# Reading an Interface One Mutation at a Time: A Minibinder on a YQBQ-like Domain

The target is a YQBQ-like domain-containing protein, and the binder is a 64-residue minibinder. Nothing here was tested at the bench: the structures and the effects on binding are all a model's predictions.

Target sequence: MDNIELIIRNGQTIYNPCVEEGITWETERKNSPGKLTFNIMADGILKIEEGNPVRLKVNDNSIFYGFLFSRTMNKDNTIKIVAYDQLRYLKNKDTIVYTNKTASDFIKMLAEDFNLNLGLIEDTKYVLESRVEDNSELFSMVDIALTLTTQYEKKIYVLYDDFGKLTLKNIESMKLPLLYDKDTMEDYNYSSSIDNNTYNQVKLSFDNKDTGKRDIYMAKDSSNINKWGVLQYYDKLNVESLGQSKADGLLALYNKPAKSLSIKNVLGDLRVRAGTSILVKLDLDETDKIRYMVVEKAKHVFKDNEHLMDLTLRGGAFNV

Starting design: MEIEQVGDYTYETYEIEVTLPSGRIVLVKQRIATKDGKRKKSSLDFLEDLTDDQILEVVKIYYS

Computed backbone of the complex, before any changes:
């Protein structure tokens, strides 16, 4: 990791400042923008301000493109900079009513309305018939649309900013052929639980005004009920259509233990970001010693010509 | 093989050949970082376009 290019641009002037104490790049899979944090020397020549574009490349790989959101000066002549990528603008609030749109079309509409640059937006296919999103963050509106899509299509999509281009991909296309084992992790914490996000029975109800009766849609797994007792997901539906399909989808997503792994100071890999999947070898779970896990959070640290990562990983039943 | 010294760390990169039962040879890049002759960090990168089953087979052979 020998070639770090950090650029800040103000109008026609391009700065390549000297960075103190390393660079941190953080991504999260849901509801958080990509974040770049670093310290530079205040030398009287740098003319930087809020809104300035910030760009990081490492060994000619495009890593981060975003905008300076905060500057913090202190008496040791350093400036702490926090920059966010385009996902930061999904923290804007609005009231939006839409009909007959896929989650992908809704995301394209938001990008147009808020002047965001699009990359590849994979067609999510599931049509949301009617949504009223009142006084909420655009992030929340997108999260709801993608969650509903996953419940019907049984496919998980990741929205991220790819070097200044909003990108939506099926999580299955984001697997990396990269493995870490527990013996080479500096520190780790692994858990497996059925106490959160695990459901082996789904019950959905719809109050049918035409018949005066409550319609019930059920899905269950008798094998896991025999193992764990009943762990029921319950919800009331506002519309009758596709109730059984939703019950089946929810069971498929959650009828398994939730797996979580936190690891620290592993060797960095520039391809890893939240939403990617990597292989982990854990000899702690007898039934599944080697598995793909999804990166929920990734923190990259570039310091002293060294690149390390801290990762939060999810498997099994996790909050889609 | 590449060797690089950065502060107290020695970084080594190896390409390893793993032969599958089919006779196919798969290249795996191993990266190792060592501090003070101890504290080893390592990762495996499967350089070829492999299916999930092929990756698991390579891993099984490597750790056997």
């Amino acid at each position: 990791m020998d070639n770090i290019e950090l650029i800040i641009r103000n109008g026609q002037t391009i700065y390549n400042p000297c960075v103190e104490e390393g660079i941190t790049w953080e991504t999260e899979r849901k509801n958080s923008p990509g974040k770049l944090t670093f310290n530079i020397m205040a030398d009287g020549i740098l003319k930087i301000e809020e809104g300035n574009p910030v760009r990081l490349k490492v060994n000619d790989n495009s890593i981060f493109y975003g905008f300076l959101f905060s500057r913090t000066m202190n008496k040791d002549n350093t400036i702490k900079i926090v920059a966010y990528d385009q996902l930061r603008y999904l923290k804007n609030k609005d009231t939006i009513v839409y009909t007959n749109k896929t989650a992908s079309d809704f995301i394209k509409m938001l990008a147009e309305d808020f002047n965001l640059n699009l990359g590849l937006i994979e067609d999510t296919k599931y049509v949301l018939e009617s949504r009223v999103e009142d006084n909420s963050e655009l992030f929340s509106m997108v999260d709801i649309a993608l969650t509903l899509t996953t419940q019907y299509e049984k496919k998980i999509y990741v929205l991220y900013d790819d070097f200044g281009k909003l990108t939506l991909k099926n999580i299955e296309s984001m697997k990396l052929p990269l493995l870490y084992d527990k013996d080479t992790m500096e520190d780790y914490n692994y858990s497996s639980s059925i106490d959160n996000n695990t459901y082996n029975q789904v019950k959905l109800s719809f109050d049918n005004k035409d018949t005066g009766k409550r319609d019930i849609y059920m899905a269950k797994d008798s094998s896991n009920i025999n193992k764990w007792g009943v762990l029921q997901y319950y919800d009331k539906l506002n519309v009758e259509s596709l109730g059984q399909s939703k019950a089946d989808g929810l069971l498929a997503l959650y009828n398994k233990p939730a797996k979580s792994l936190s690891i620290k100071n592993v060797l960095g890999d520039l391809r890893v970001r939240a939403g990617t999947s990597i292989l982990v070898k854990l000899d702690l779970d007898e039934t599944d010693k080697i598995r793909y896990m999804v990166v929920e959070k990734a923190k990259h640290v570039f310091k002293d010509n060294e690149h390390l990562m801290d990762l939060t990983l999810r498997g099994g039943a996790f909050n889609v | 093989m590449e060797i690089e010294q950065v502060g107290d760390y020695t970084y080594e990169t190896y390409e390893i050949e793993v032969t599958l039962p089919s006779g196919r040879i798969v290249l795996v890049k191993q990266r190792i970082a060592t501090k003070d002759g101890k504290r080893k960090k390592s990762s495996l990168d499967f350089l070829e376009d492999l299916t999930d089953d092929q990756i698991l087979e390579v891993v099984k052979i490597y750790y056997s």

The starting design has five strands followed by a helix. Its fifth strand runs along the target's P177 to L179 stretch, where binder residues L44 and F46 form backbone-to-backbone hydrogen bonds with L179 and P177. Beside them, binder D45 forms a salt bridge with target R271, although target D269, also negative, sits close by. Binder K41, on strand 4, reaches target E186, N265, L267 and L308. The helix lays L56, V59 and Y63 over a mostly greasy patch that includes target L179 and I290, with the charged D181 and K281 at its edge. V6 and Y9, on the first two strands, rest near target N305 and E306.

Each candidate below changes the best design so far. Before reading each result, try to predict it from the chemistry.

## 1. Y11K

Y11 sits on strand 2 of the binder and makes only light contact with target L267 and E306. The mutation Y11K swaps its aromatic ring for a flexible, positively charged chain. With an acid nearby on the target, what does the lysine do?

Result: a predicted loss, so the starting design remains the best design so far. The model does not settle on a reliable placement for K11, so no new contacts can be read. One possible reason is that lysine lacks the broad aromatic surface that tyrosine can offer L267.

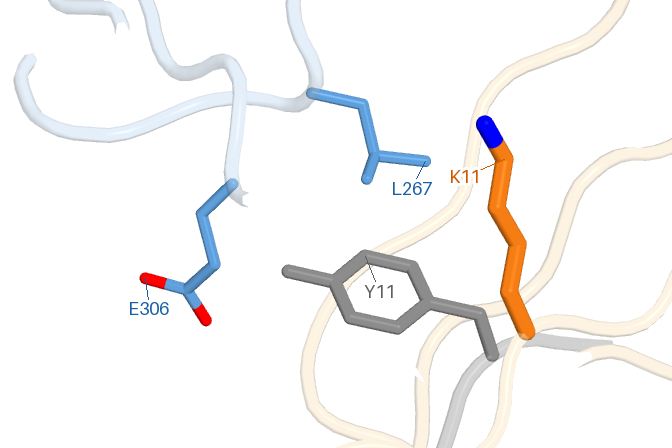
Close-up of Y11K, with the old side chain in gray, the new one in orange and target residues L267 and E306 in blue. Only one of the repeated predictions is pictured each time, with dashes for its possible hydrogen bonds; some don't hold up in repeat predictions, and the text doesn't count them.

## 2. D45E and F46L

Both mutations fall on strand 5. D45 forms the salt bridge with target R271 while sitting near D269, and F46 lies against P177 and L179 as well as pairing through its backbone with P177. D45E lengthens the acid; F46L replaces an aromatic ring with a smaller greasy side chain. Does the strand notice?

Result: no clear predicted change, and neither mutation is carried forward. E45 keeps both the salt bridge with R271 and the awkward closeness to D269. L46 keeps the backbone hydrogen bond but loses the side-chain contact with P177 and L179, and Y9 elsewhere loses its contact with E306. The preserved charge at 45 may help explain the small effect, though the pair cannot be separated.

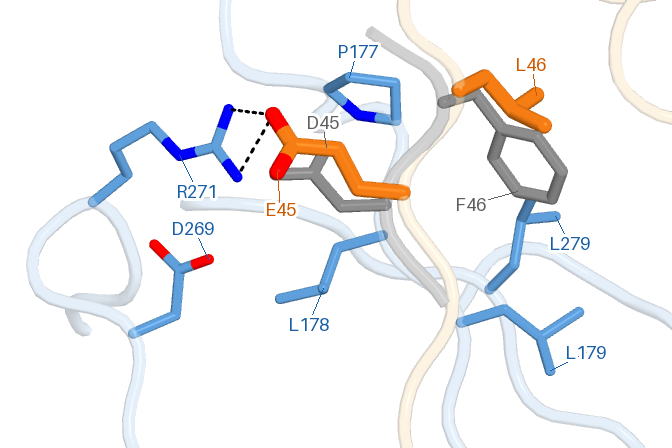
Close-up of D45E and F46L, with target residues P177, L178, L179, D269, R271 and L279 drawn.

## 3. K41V and F46D

K41 forms a salt bridge with target E186, its side chain hydrogen-bonds to the backbone of N265, and it lies along L267 and L308. F46 covers P177 and L179. K41V removes a positive charge, while F46D puts a negative one where a ring had been. What becomes of the interface?

Result: a large predicted loss, and the best design so far stays as it was. Neither new residue has a reliable modelled position. Valine cannot form a salt bridge with E186, and aspartate is poorly suited to a greasy surface; either or both may be behind the loss.

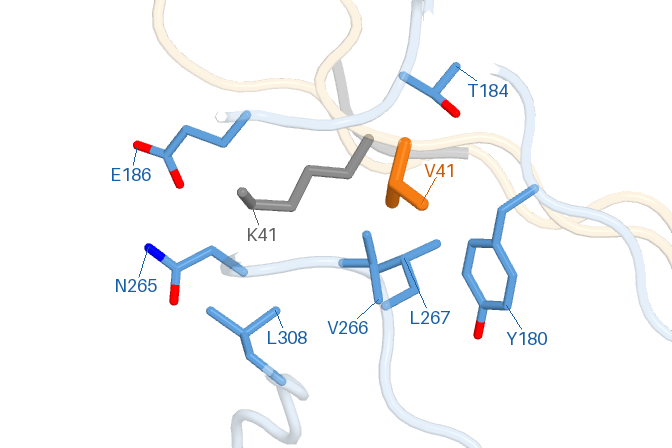
Close-up of K41V, the variant laid onto the earlier design's pose, with target residues Y180, T184, E186, N265, V266, L267 and L308 drawn.

## 4. D52N

D52, on the helix, forms a salt bridge with target K175 and touches Y292. D52N keeps nearly the same size but removes the charge. How much does that salt bridge matter?

Result: a predicted gain, and D52N is carried forward. N52 still touches Y292, but the salt bridge is gone. Elsewhere, Y11 now rests against L267 and E306, and R31 against L267, while Y9 loses E306 and Y63 keeps its hydrogen bond to D181 but less of its close contact. The loss of a salt bridge does not explain a gain; the resettled strands may contribute.

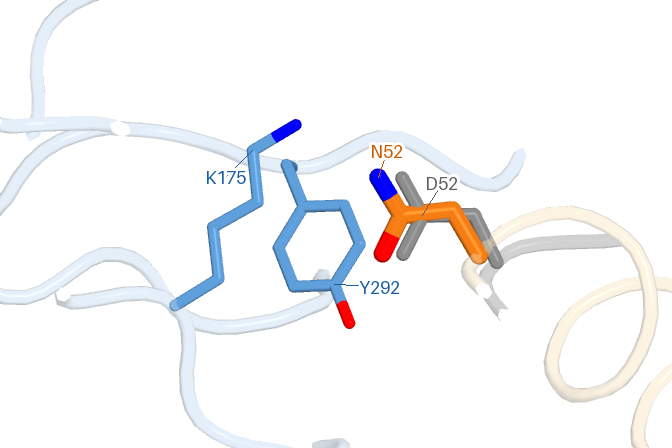
Close-up of D52N, with target residues K175 and Y292 drawn.

## 5. D45E and Y63M

D45 again bridges to target R271 near D269. Y63, near the end of the helix, rests on L179 and K281 and hydrogen-bonds to D181. D45E retains the acid; Y63M gives up both the ring and the hydroxyl. Can methionine stand in?

Result: a large predicted loss, and neither mutation is kept. The model gives no dependable placement for E45 or M63. Methionine cannot supply tyrosine's hydrogen bond to D181, which is a plausible contributor, but this candidate does not isolate it from D45E.

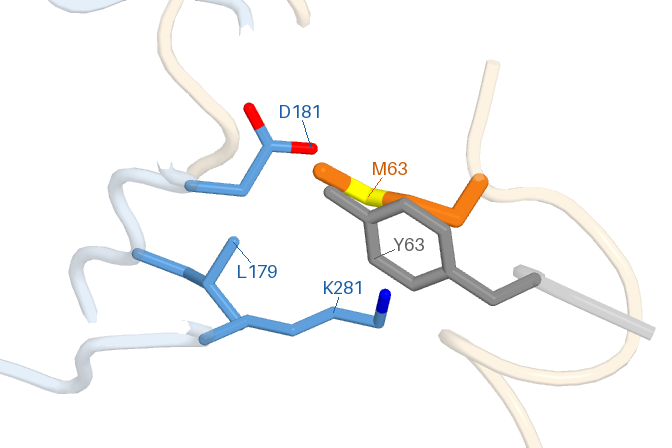
Close-up of Y63M, with target residues L179, D181 and K281 drawn.

## 6. R24S

R24 lies on strand 3 and has no lasting contact with the target. R24S replaces a long positive side chain with a small polar one. Should a residue away from the interface matter?

Result: a predicted loss, so R24 stays. S24 does not reach the target either, and the contacts offer no explanation.

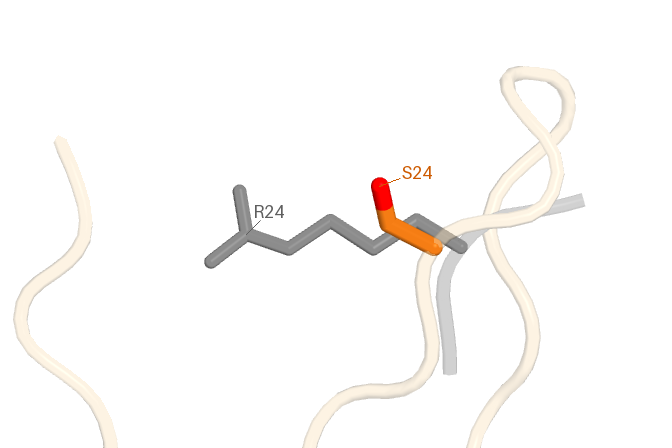
Close-up of R24S, where no target residue is close enough to be drawn.

## 7. K41R and N52R

K41 still holds target E186, the backbone of N265, L267 and L308, while N52 touches Y292. K41R keeps the positive charge on a different head group; N52R adds a new one on the helix. Does more positive charge help?

Result: no clear predicted change, and the best design so far is kept. R41 retains the lysine's contacts and adds a salt bridge with E306, while R52 leaves Y292 and forms one with D288. Position 41 appears to accept either positive residue, but the added salt bridges bring no visible benefit.

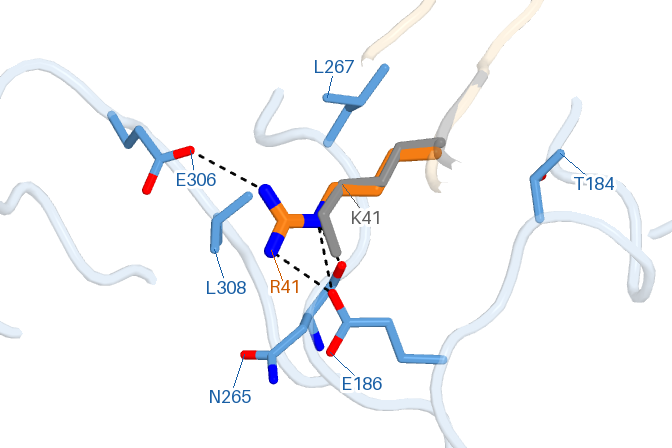
Close-up of K41R, with target residues T184, E186, N265, L267, E306 and L308 drawn.

## 8. F46L

F46L returns, this time alone. In the best design so far, F46 pairs through its backbone with target P177 and lays its ring against the same residue. Is leucine's smaller side chain enough?

Result: a predicted loss, and F46 is retained. L46 keeps the backbone hydrogen bond but loses the side-chain contact with P177, so the missing aromatic surface is a likely reason. The same swap, paired with D45E in the starting design, made no clear difference, so its cost may depend on the surroundings.

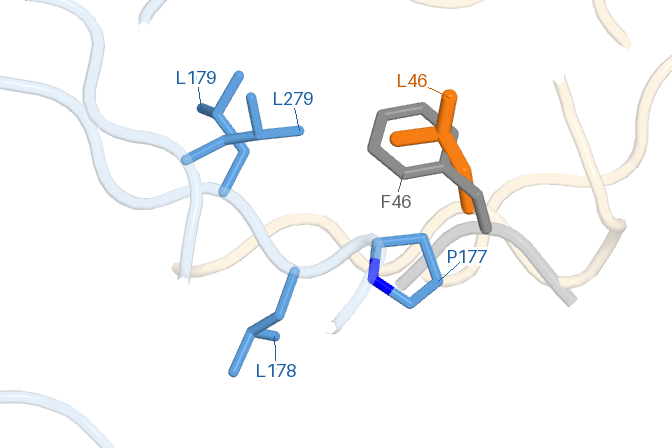
Close-up of F46L, with target residues P177, L178, L179 and L279 drawn.

## 9. L47E

L47 follows strand 5 and has no steady contact with the target. L47E turns a greasy side chain into a negatively charged one. Is this position free to change?

Result: a large predicted loss, and L47 stays. E47 only brushes P177. F46 gains L179 and E48 forms a salt bridge with R271, while Y11 loses E306. These contacts do not account for so large a drop; the charge may instead disturb the binder itself.

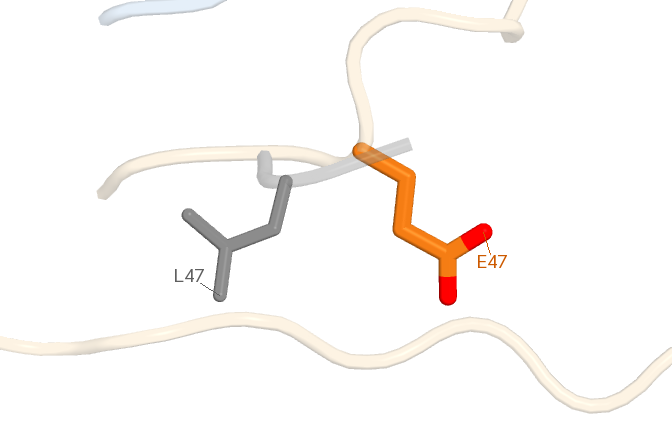
Close-up of L47E, where no target residue is close enough to be drawn.

## 10. V6N and V59I

V6, on strand 1, now rests on target E306, and V59, on the helix, lies against L179 and I290. V6N introduces a polar side chain; V59I adds a little greasy bulk. Does either suit its surroundings better?

Result: a predicted loss, with neither mutation carried forward. The N6 side chain hydrogen-bonds to the backbone of D304 and N305 and touches N305. I59 keeps L179 but loses I290, which may hurt in this greasy area. The candidate cannot show which mutation costs more.

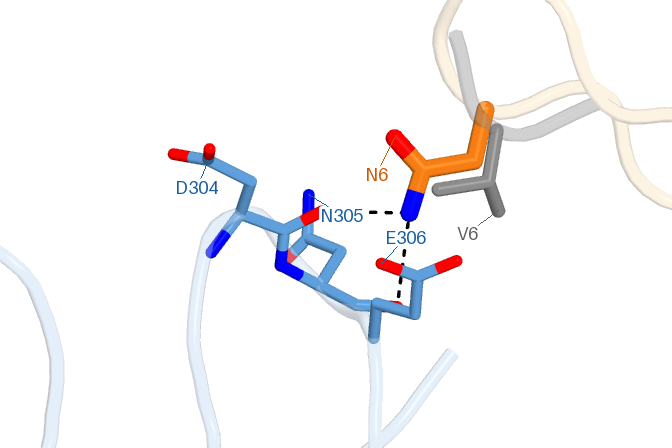
Close-up of V6N, with target residues D304, N305 and E306 drawn.

## 11. T13S, S22D and S43P

T13, on strand 2, and S22, in a loop, have no steady target contact. S43, in the loop before strand 5, touches target Y180. T13S trims a side chain, S22D adds a negative charge, and S43P brings in a rigid, less polar residue. What does the set do together?

Result: a predicted gain, and all three mutations are carried forward. P43 rests on L178, Y180 and T184, while S13 and D22 still do not touch the target. V6 reaches M1, and Y9 gains a hydrogen bond and close contact with E306 as Y11 gives up E306 and L267. Proline's greasier surface may suit L178 and Y180, but the set does not isolate its share.

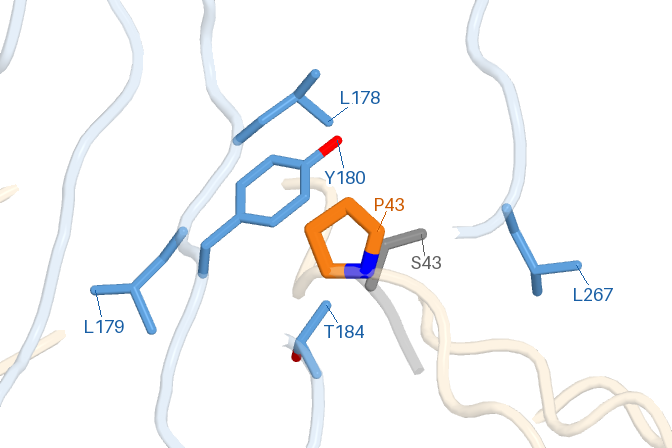
Close-up of S43P, with target residues L178, L179, Y180, T184 and L267 drawn.

## 12. Y63R

Y63 rests on target L179 and K281 and hydrogen-bonds to D181. Y63R exchanges the ring for a long positive chain. Which does this edge of the site prefer?

Result: no clear predicted change, so Y63 remains. R63 forms salt bridges with D181 and D183 but gives up L179 and K281. The attraction between opposite charges may roughly offset the lost aromatic contact.

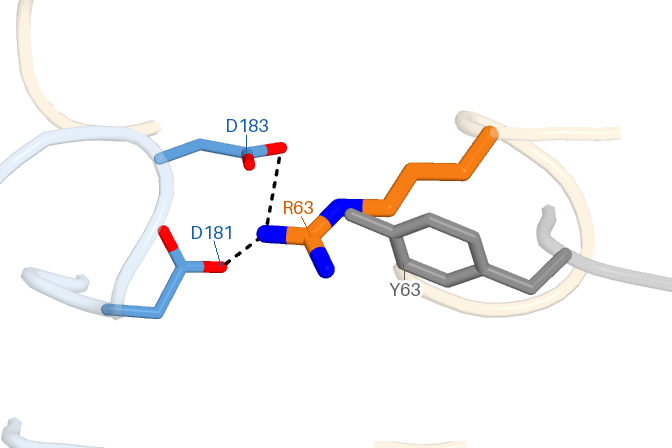
Close-up of Y63R, the old binder laid onto the new pose, with target residues D181 and D183 drawn.

## 13. S42T

S42, in the loop beside P43, lightly touches target T184 and L267. S42T adds a methyl group and keeps the hydroxyl. Can so small a mutation register?

Result: a predicted loss, and S42 stays. T42 makes the same light contacts. Backbone hydrogen bonds appear from Q5 to M1 and from D8 to N305, and Y9 reaches L267, while V6 loses M1. The contacts leave the loss unexplained.

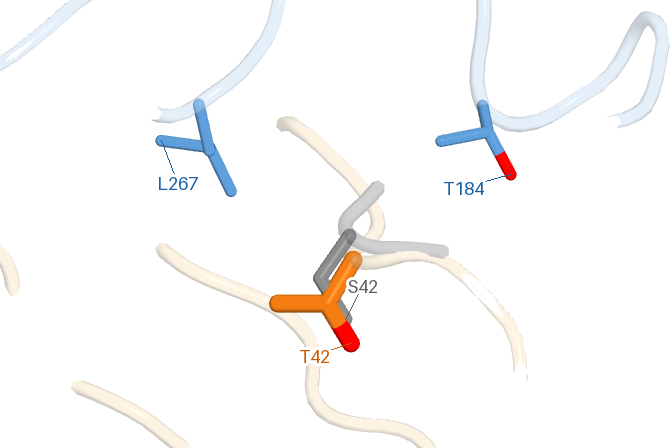
Close-up of S42T, with target residues T184 and L267 drawn.

## 14. A33V

A33, on strand 3, sits against target L267. A33V offers that leucine a larger greasy side chain. Is there something to win?

Result: no clear predicted change, and A33 is kept. V33 still touches L267, but K35 loses its salt bridge with E306. That loss may cancel any benefit from the added bulk.

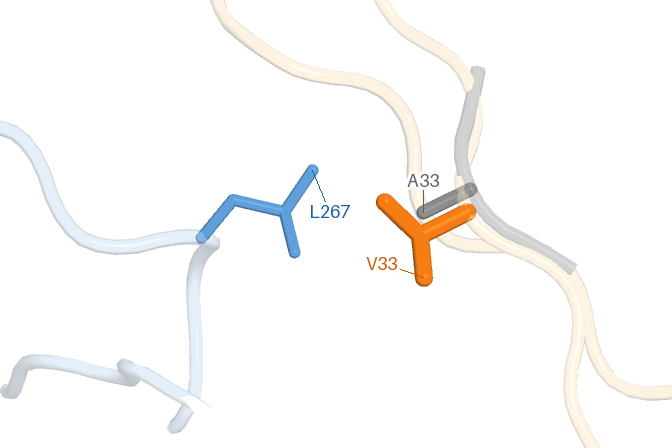
Close-up of A33V, with target residue L267 drawn.

## 15. V59F and Y63E

Both residues lie on the helix. V59 touches target I290, and Y63 holds L179, K281 and D181. V59F adds a large ring, while Y63E replaces a ring with an acid. How do they balance?

Result: a predicted loss, with neither mutation kept. F59 leaves I290 for L179, D181 and K281, much of the area Y63 had covered. E63 now sits near D181, and repulsion between the two acids may contribute, though the pair is not separated.

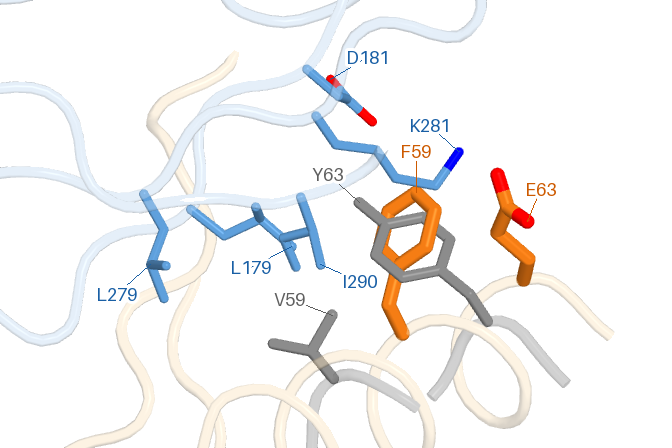
Close-up of V59F and Y63E, with target residues L179, D181, L279, K281 and I290 drawn.

## 16. S42D, F46L and L56N

S42 lightly touches target T184 and L267, F46 covers P177 and L179, and L56 grazes L279 and I290. S42D adds a negative charge, F46L shrinks the side chain, and L56N makes a greasy position polar. What is their combined effect?

Result: a large predicted loss, and the best design so far is unchanged. D42 rests on L267, L46 keeps P177 but loses L179, and N56 only grazes I290. Less greasy coverage is a reasonable suspect, but no single mutation can be blamed.

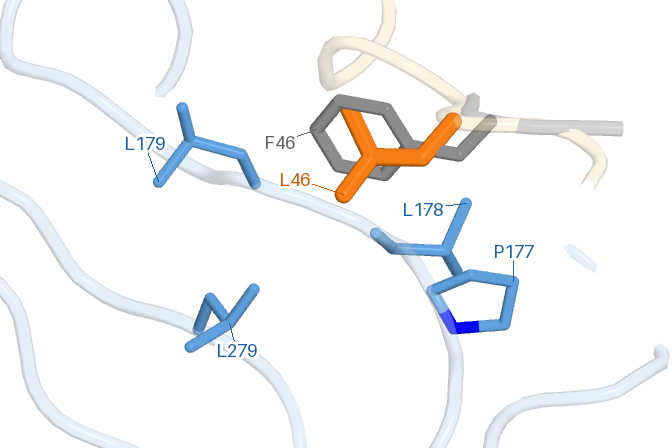
Close-up of F46L, with target residues P177, L178, L179 and L279 drawn.

## 17. I55L and V58F

I55, on the helix, rests on target P177, while V58 has no steady target contact. I55L keeps the size but changes the branching; V58F adds a bulky ring. Does this reshaped helix sit better?

Result: a predicted gain, and both mutations are carried forward. L55 now lies against L279, F58 still has no steady contact, and Y63 adds close contact with D181. The greasy match between L55 and L279 may help, but V58F's part remains unknown.

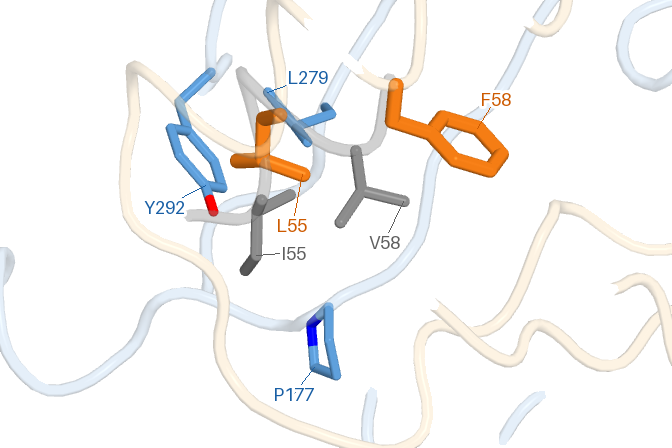
Close-up of I55L and V58F, with target residues P177, L279 and Y292 drawn.

## The overall best

The overall best is this last design, which carries D52N, T13S, S22D, S43P, I55L and V58F. Compared with the starting design, it shows a large predicted gain.

Final design: MEIEQVGDYTYESYEIEVTLPDGRIVLVKQRIATKDGKRKKSPLDFLEDLTNDQLLEFVKIYYS

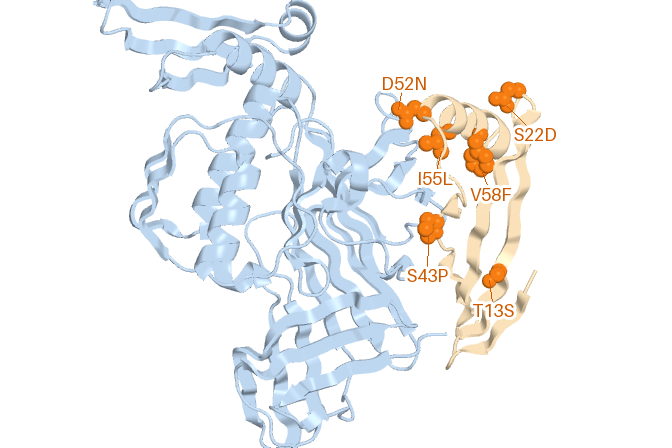
The whole final complex, with the target in pale blue, the binder in pale orange and the side chains that differ from the start as orange spheres.

## What this target wants from a binder

The predictions favor a fifth strand that pairs with the target's P177 to L179 stretch through L44 and F46. At 46 they favor an aromatic side chain: leucine alone gave a loss, although it was neutral once beside D45E, and the candidate containing aspartate fared far worse. At 45, an acid can bridge to target R271 despite nearby D269. Proline at 43 belongs to a favorable set and touches L178 and Y180, but its own effect is unproven.

On strand 4, a positive side chain suits target E186 and the backbone of N265. Arginine at 41 appeared tolerable, while valine there was part of a large loss. In the final model, neighboring K40 makes the contacts with N265, L267 and L308, so the exact position may shift. K35 and Y9 both engage target E306.

On the helix, the predictions favor greasy residues at 55 and 59, facing L279 and the greasy stem of K281 in the final model. At 63, tyrosine works and arginine looks comparable; the candidates with methionine or glutamate lost, though each carried a second mutation. At 52, a negative charge is not needed.

What to avoid, then, is placing acids near D181 or over the greasy surface, and trimming the ring at 46. Caution also extends beyond direct contacts: L47E, R24S and S42T were all predicted to hurt for reasons the contacts do not show.